# Reading a minibinder's interface with a bacterial SRPBCC protein

The surface this binder covers is a patch of beta strands, with an adjoining helix and nearby loops, on a bacterial SRPBCC domain-containing protein. The binder has 72 residues. Every structure and every effect described here comes from computation, not measurement.

Target sequence: MRDAFIQQIDIEASIETVFDHFVKPEFMVRWMGEFARLDAQDGGLFSVDIDGVLIRGEYTKIDRPTFIEIAWGEAGNELMPPGSTQLSISLQDRGGSTSLTLTHSGLQDSEFEKHAYGWPIFLARLDSASRGQDPGAYPWSETN

Starting binder sequence: RWVYRPRGRPFSPEVMELLAAVLEKVKNDVDAVAAVLRFFARLYLDDGDDDVYYVFDVDDENGDSSVYYYYN

In the starting design, the binder's first strand lies alongside a target strand, with backbone hydrogen bonds joining binder Val3 to target Ala36 and binder Arg5 to target Glu34. Side chains from that strand and from the binder's second helix gather around target Phe35, while salt bridges reach target Asp49, Arg56 and Asp134.

Each candidate makes one edit to the best design so far and is compared with it. Edited residues always belong to the binder, and an edit carries forward only where stated.

## 1. Position 3

Is tyrosine in place of Val3 predicted to compromise binding?

Yes, predicted binding weakens. Valine rests against target Pro25 and Glu26 while its backbone pairs with target Ala36. Tyrosine may be too bulky here, but the candidate cannot be placed reliably on the target, so its contacts are unknown.

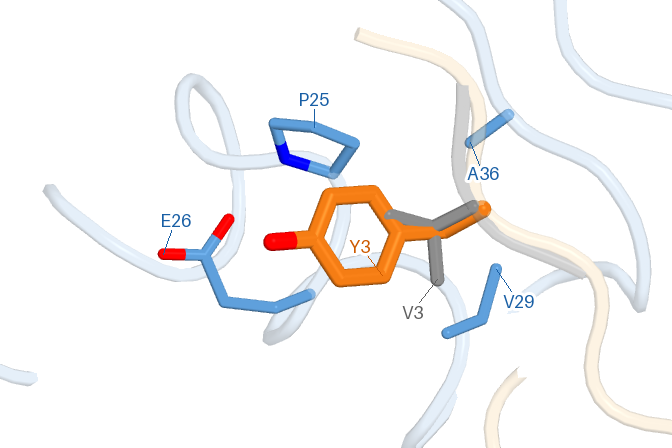
Tyrosine (orange) in place of Val3 (gray), with target Pro25, Glu26, Val29 and Ala36 in blue. Only one of the repeated predictions is pictured each time, with dashes for its possible hydrogen bonds; the description keeps to bonds found in a majority of the models.

## 2. Position 4

Is arginine in place of Tyr4 likely to strengthen binding?

No, it is predicted to weaken it greatly. Tyrosine lies against target Glu34 and Phe35, and no trustworthy arrangement emerges with arginine. A flexible, charged side chain is probably a poor substitute for the ring's broad packing surface.

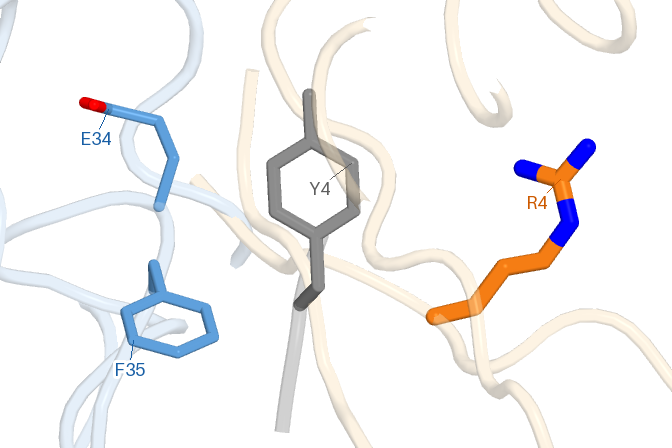
Arginine in place of Tyr4, overlaid on the earlier pose beside target Glu34 and Phe35.

## 3. Position 67

Does leucine in place of Val67 weaken or strengthen the modelled grip on the target?

It strengthens the modelled grip greatly, and the edit is kept. Neither residue makes steady target contact from this site in the third strand. Elsewhere, binder Arg38 gains packing against target Asp49, and binder Arg7 loses contact with target Gly136. These shifts hardly explain the gain; leucine may support the binder's own fold better.

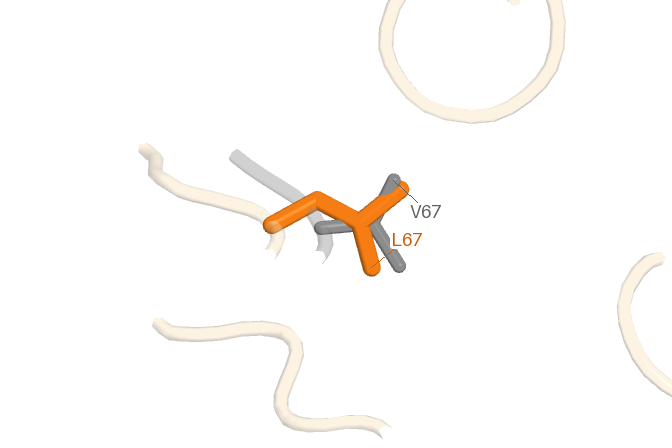
Leucine in place of Val67, with no target residue close enough to draw.

## 4. Position 2

In what direction, if any, would arginine in place of Trp2 move predicted binding?

Sharply downward. Tryptophan covers target Phe35 and Arg37, whereas the candidate's placement is uncertain. Losing an aromatic surface and bringing a positive charge toward target Arg37 could both contribute.

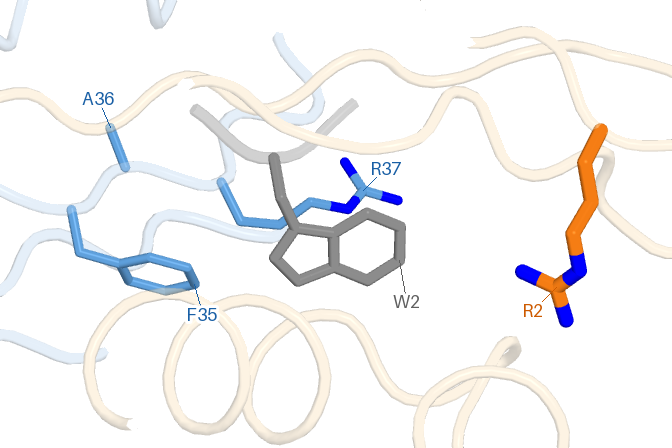
Arginine in place of Trp2, overlaid on the earlier pose beside target Phe35, Ala36 and Arg37.

## 5. Position 3

Does phenylalanine in place of Val3 compromise computed binding?

Yes, computed binding falls. Phenylalanine keeps valine's contacts with target Pro25, Glu26 and Ala36. However, neighboring binder Arg1 loses its packing with target Pro25 and its salt bridge to target Glu26, and binder Arg38 stops packing against target Asp49. The ring may crowd the start of the binder chain.

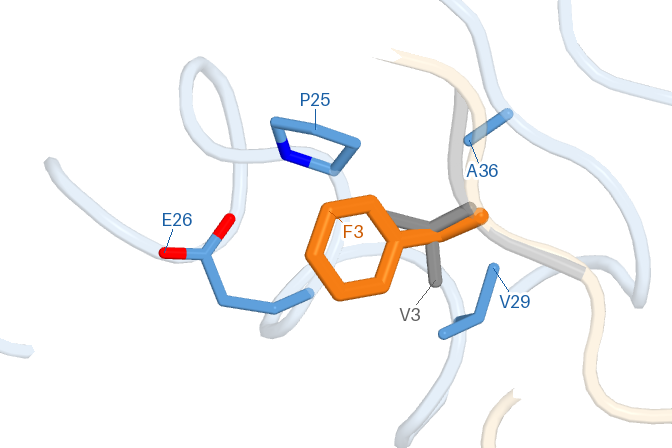
Phenylalanine in place of Val3, near target Pro25, Glu26, Val29 and Ala36.

## 6. Position 38

Is proline in place of Arg38 likely to tighten binding?

No, it is expected to loosen it. Arginine's packing and salt bridge with target Asp49 disappear. Along the same helix, binder Val30, Asp31 and Val33 lose contacts with target Arg37, Arg56 and Phe35, respectively. Proline lacks the backbone hydrogen that helices rely on, so a distorted helix could explain these wider losses.

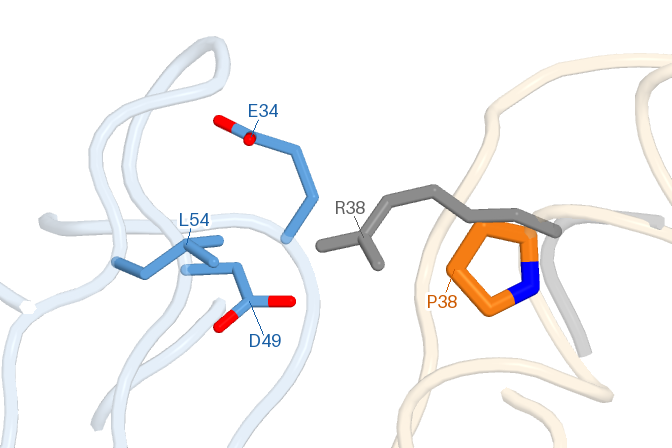
Proline in place of Arg38, near target Glu34, Asp49 and Leu54.

## 7. Position 4

Would leucine in place of Tyr4 weaken or strengthen the predicted grip?

The predicted grip becomes much weaker. Leucine still touches target Phe35 but no longer target Glu34. Binder Val30 and Val33 also lose packing contacts, and binder Arg38 approaches the similarly charged target Arg56. Hydrophobicity alone seems insufficient at this position.

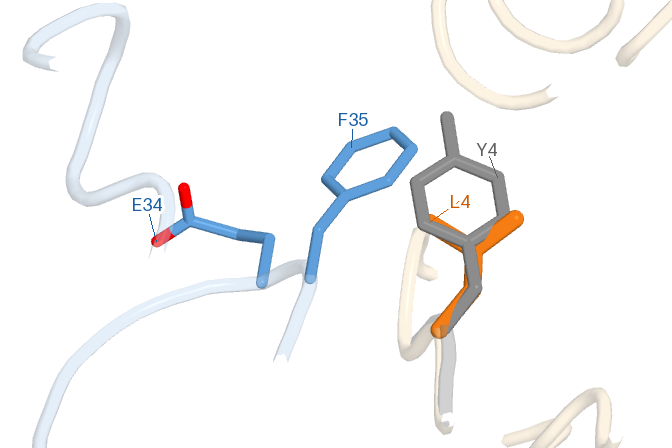
Leucine in place of Tyr4, beside target Glu34 and Phe35.

## 8. Position 7

Which way, if at all, does alanine in place of Arg7 move modelled binding?

Downward. This loop arginine only grazes target Asp134 in the best design so far, and alanine makes no lasting contact. Binder Arg38 also loses its packing against target Asp49. Opposite charges attract without close packing, which may explain the arginine's value.

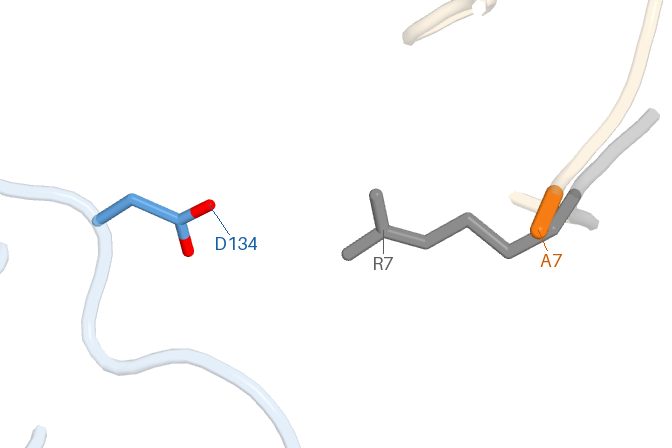
Alanine in place of Arg7, near target Asp134.

## 9. Position 61

Is aspartate in place of Glu61 expected to compromise binding?

No, it strengthens predicted binding, and the edit carries forward. The loop side chain becomes shorter but stays negative, and neither version steadily touches the target. Binder Arg1 and Arg38 lose packing against target Pro25 and Asp49, respectively, so the contacts do not explain the improvement.

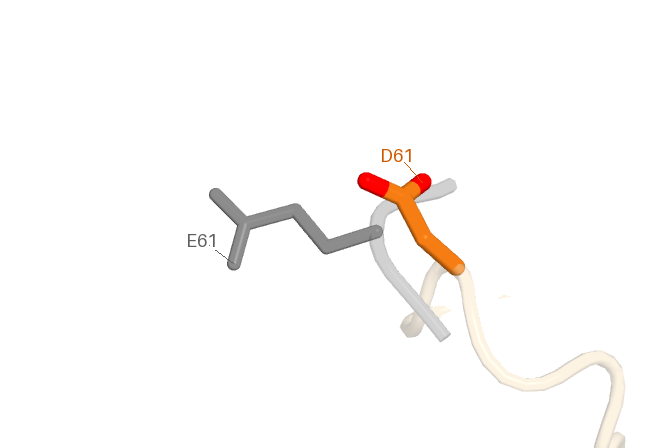
Aspartate in place of Glu61, with the old binder overlaid on the new pose and no target residue near enough to draw.

## 10. Position 5

Is histidine in place of Arg5 likely to strengthen binding?

No, computed binding is far weaker. Like arginine, histidine lies against target Val29, hydrogen bonds to its backbone and pairs with the backbone of target Glu34. Binder Asn72 even gains a hydrogen bond to target Arg30. These contacts leave the loss unexplained, though histidine is shorter and usually uncharged, which may matter near target Asp134.

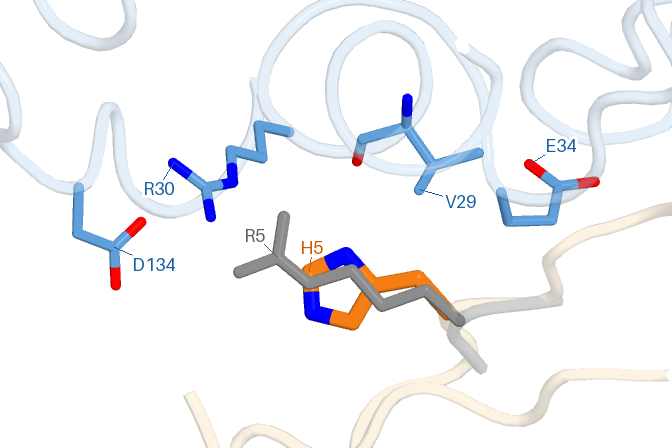
Histidine in place of Arg5, near target Val29, Arg30, Glu34 and Asp134.

## 11. Position 37

Does isoleucine in place of Leu37 loosen or tighten the computed grip?

It loosens the computed grip greatly. Both residues touch target Phe35 from the second helix, so no lost contact accounts for this. Isoleucine branches closer to the backbone, which may suit the helix less well or alter the fit against the ring.

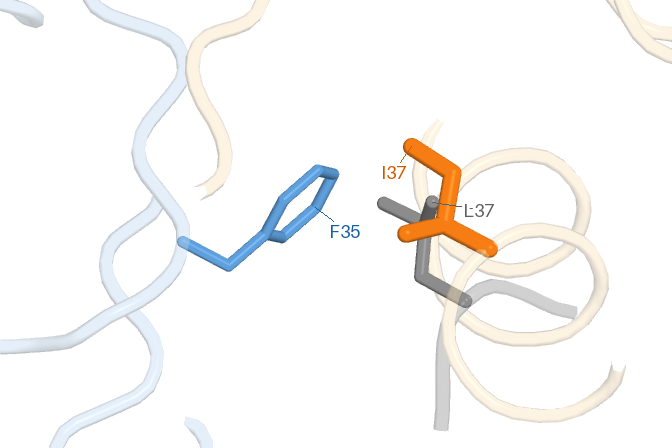
Isoleucine in place of Leu37, beside target Phe35.

## 12. Position 5

In what direction, if any, would lysine in place of Arg5 shift predicted binding?

Steeply downward. Lysine retains the positive charge, the packing against target Val29 and the backbone pairing with target Glu34, but loses the hydrogen bond to that valine's backbone. Charge alone apparently cannot replace arginine's flat, hydrogen-bonding tip.

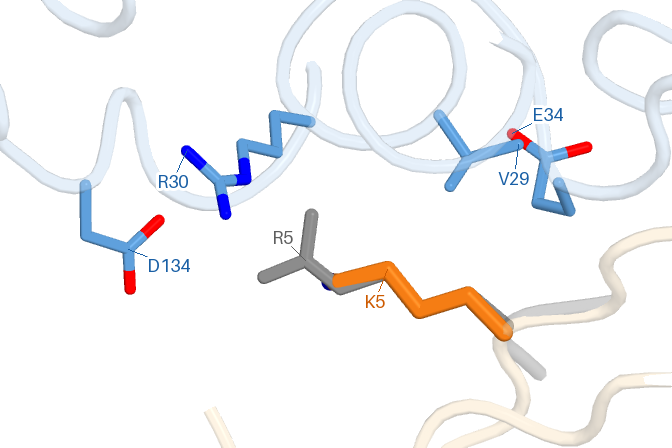
Lysine in place of Arg5, near target Val29, Arg30, Glu34 and Asp134.

## 13. Position 1

Does glutamate in place of Arg1 compromise modelled binding?

No, modelled binding is about the same, and arginine stays. The salt bridge to target Glu26 gives way to glancing contact with target Arg37 and Leu38. Tolerance of a charge reversal suggests that this terminal bridge contributes little.

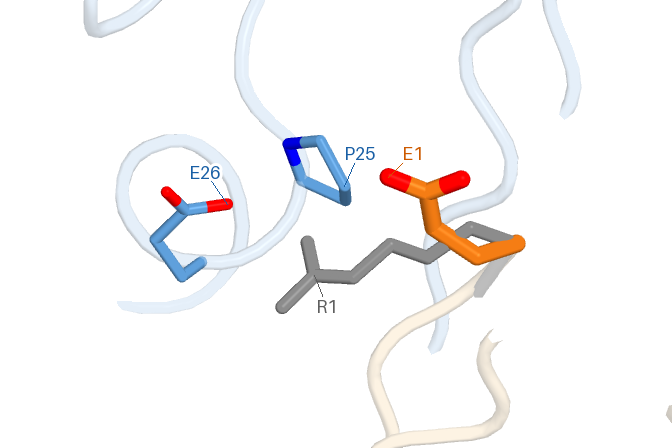
Glutamate in place of Arg1, with target Pro25 and Glu26.

## 14. Position 2

Is tyrosine in place of Trp2 likely to strengthen binding?

Yes, predicted binding improves, and this becomes the best design so far. Tyrosine preserves the packing against target Phe35 and Arg37 and adds a hydrogen bond to the latter. Binder Arg1 also regains contact with target Pro25. A ring bearing a hydroxyl seems well matched to this partly hydrophobic, partly polar spot.

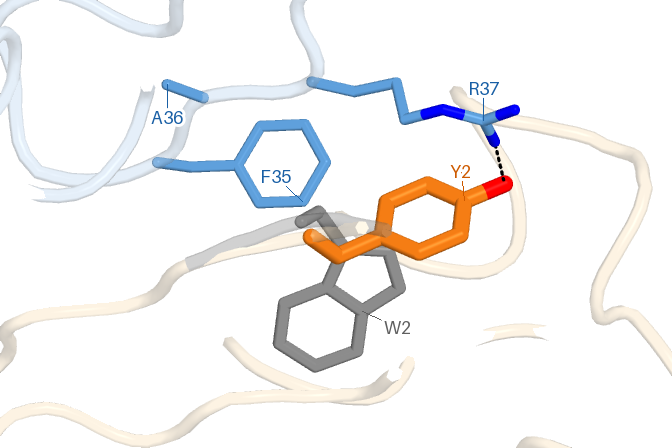
Tyrosine in place of Trp2, beside target Phe35, Ala36 and Arg37.

## 15. Position 28

Would aspartate in place of Asn28 weaken or strengthen the modelled grip?

Neither: the modelled grip is essentially unchanged, and asparagine remains. This loop position has no steady target contact with either residue, so the added charge probably has little to act on.

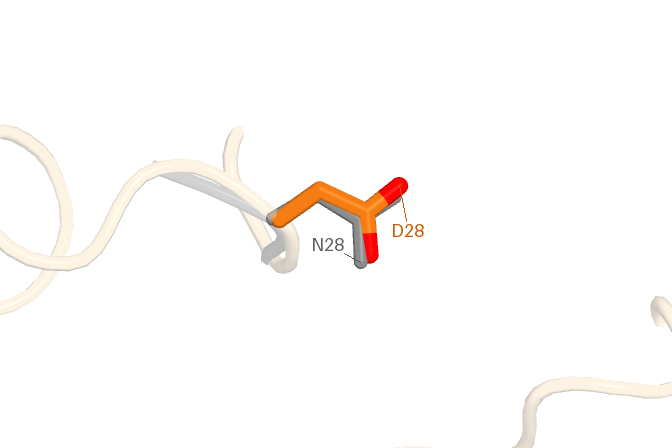
Aspartate in place of Asn28, with no target residue close enough to draw.

## 16. Position 3

Which way, if at all, would tryptophan in place of Val3 move computed binding?

Far downward. Valine fits against target Pro25 and Glu26, but the tryptophan candidate has no dependable bound structure. So large a side chain might obstruct the backbone pairing with target Ala36, consistent with the milder losses from the smaller aromatic rings.

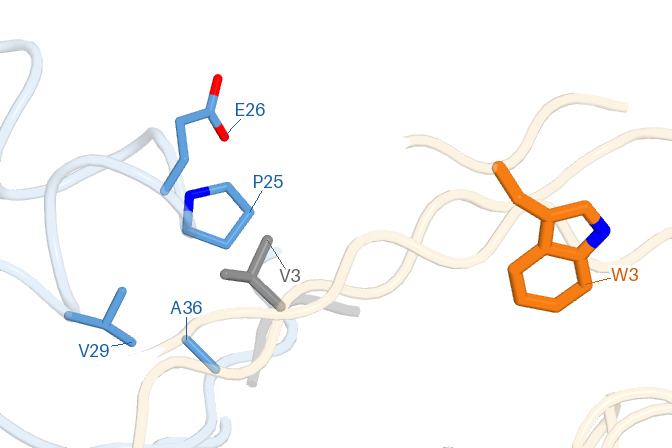
Tryptophan in place of Val3, overlaid on the earlier pose near target Pro25, Glu26, Val29 and Ala36.

## 17. Position 53

Is glycine in place of Tyr53 predicted to compromise binding?

No, predicted binding holds about level, and tyrosine is retained. Packing from this second-strand position against target Val29 and Arg30 vanishes. Meanwhile, binder Val3 gains contact with target Val29 and binder Arg5 forms a salt bridge with target Asp134, which may compensate.

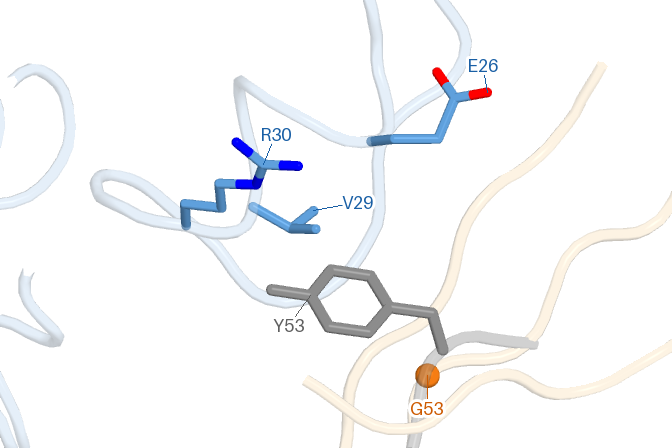
Glycine in place of Tyr53, near target Glu26, Val29 and Arg30.

## 18. Position 5

Is methionine in place of Arg5 likely to tighten binding?

No, binding is expected to be much weaker. Only the backbone pairing with target Glu34 survives, while both the packing and the hydrogen bond with target Val29 are lost. Methionine is long and flexible but lacks the charged, hydrogen-donating tip that this site appears to favor.

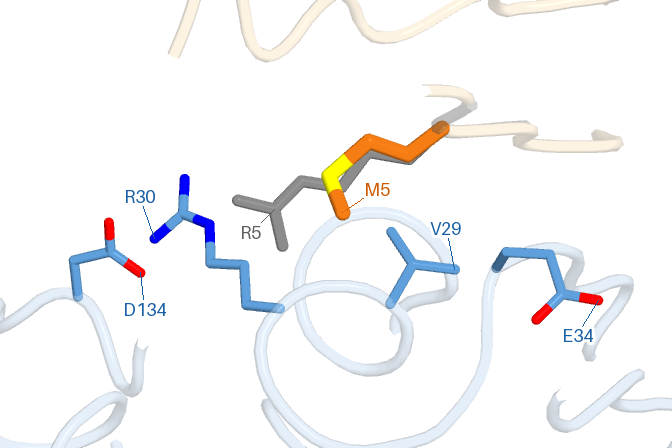
Methionine in place of Arg5, near target Val29, Arg30, Glu34 and Asp134.

## What this target wants from a binder

The best design overall is candidate 14, which combines leucine in place of Val67, aspartate in place of Glu61 and tyrosine in place of Trp2. Its predicted binding is far better than that of the starting design, and its interface is modelled with confidence.

Final binder sequence: RYVYRPRGRPFSPEVMELLAAVLEKVKNDVDAVAAVLRFFARLYLDDGDDDVYYVFDVDDDNGDSSLYYYYN

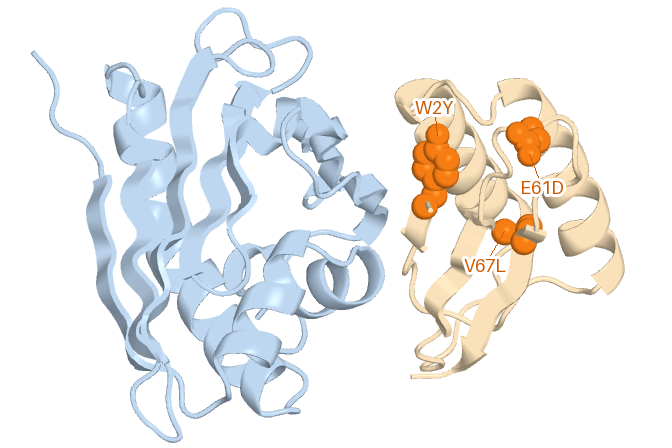
The whole final complex, with the target pale blue, the binder pale orange and the side chains that differ from the start as orange spheres.

The predictions favor a binder strand that pairs with the backbone of target Glu34 and Ala36 and presents a specific run of side chains. Binder position 2 prefers an aromatic ring, with tyrosine the best of those tried. Position 3 favors compact valine over aromatic bulk, and position 4 favors tyrosine spanning target Glu34 and Phe35. Just beyond the strand, position 5 calls for arginine, with histidine, lysine and methionine all falling far short.

In the binder's second helix, the predictions favor Leu37 against target Phe35, a ring also contacted by binder Val30, Val33 and Ala34. Binder Asp31 forms a salt bridge with target Arg56, and binder Arg38 with target Glu34 and Asp49. From its loop, binder Arg7 supplies a positive charge to target Asp134. Away from the interface, binder Leu67 and Asp61 are preferred, while positions 1, 28 and 53 each tolerate the one alternative tried.

The changes to avoid, according to these predictions, are large rings at binder position 3, loss of the rings at 2 and 4, loss of the arginines at 5 and 7, isoleucine at 37 and proline at 38.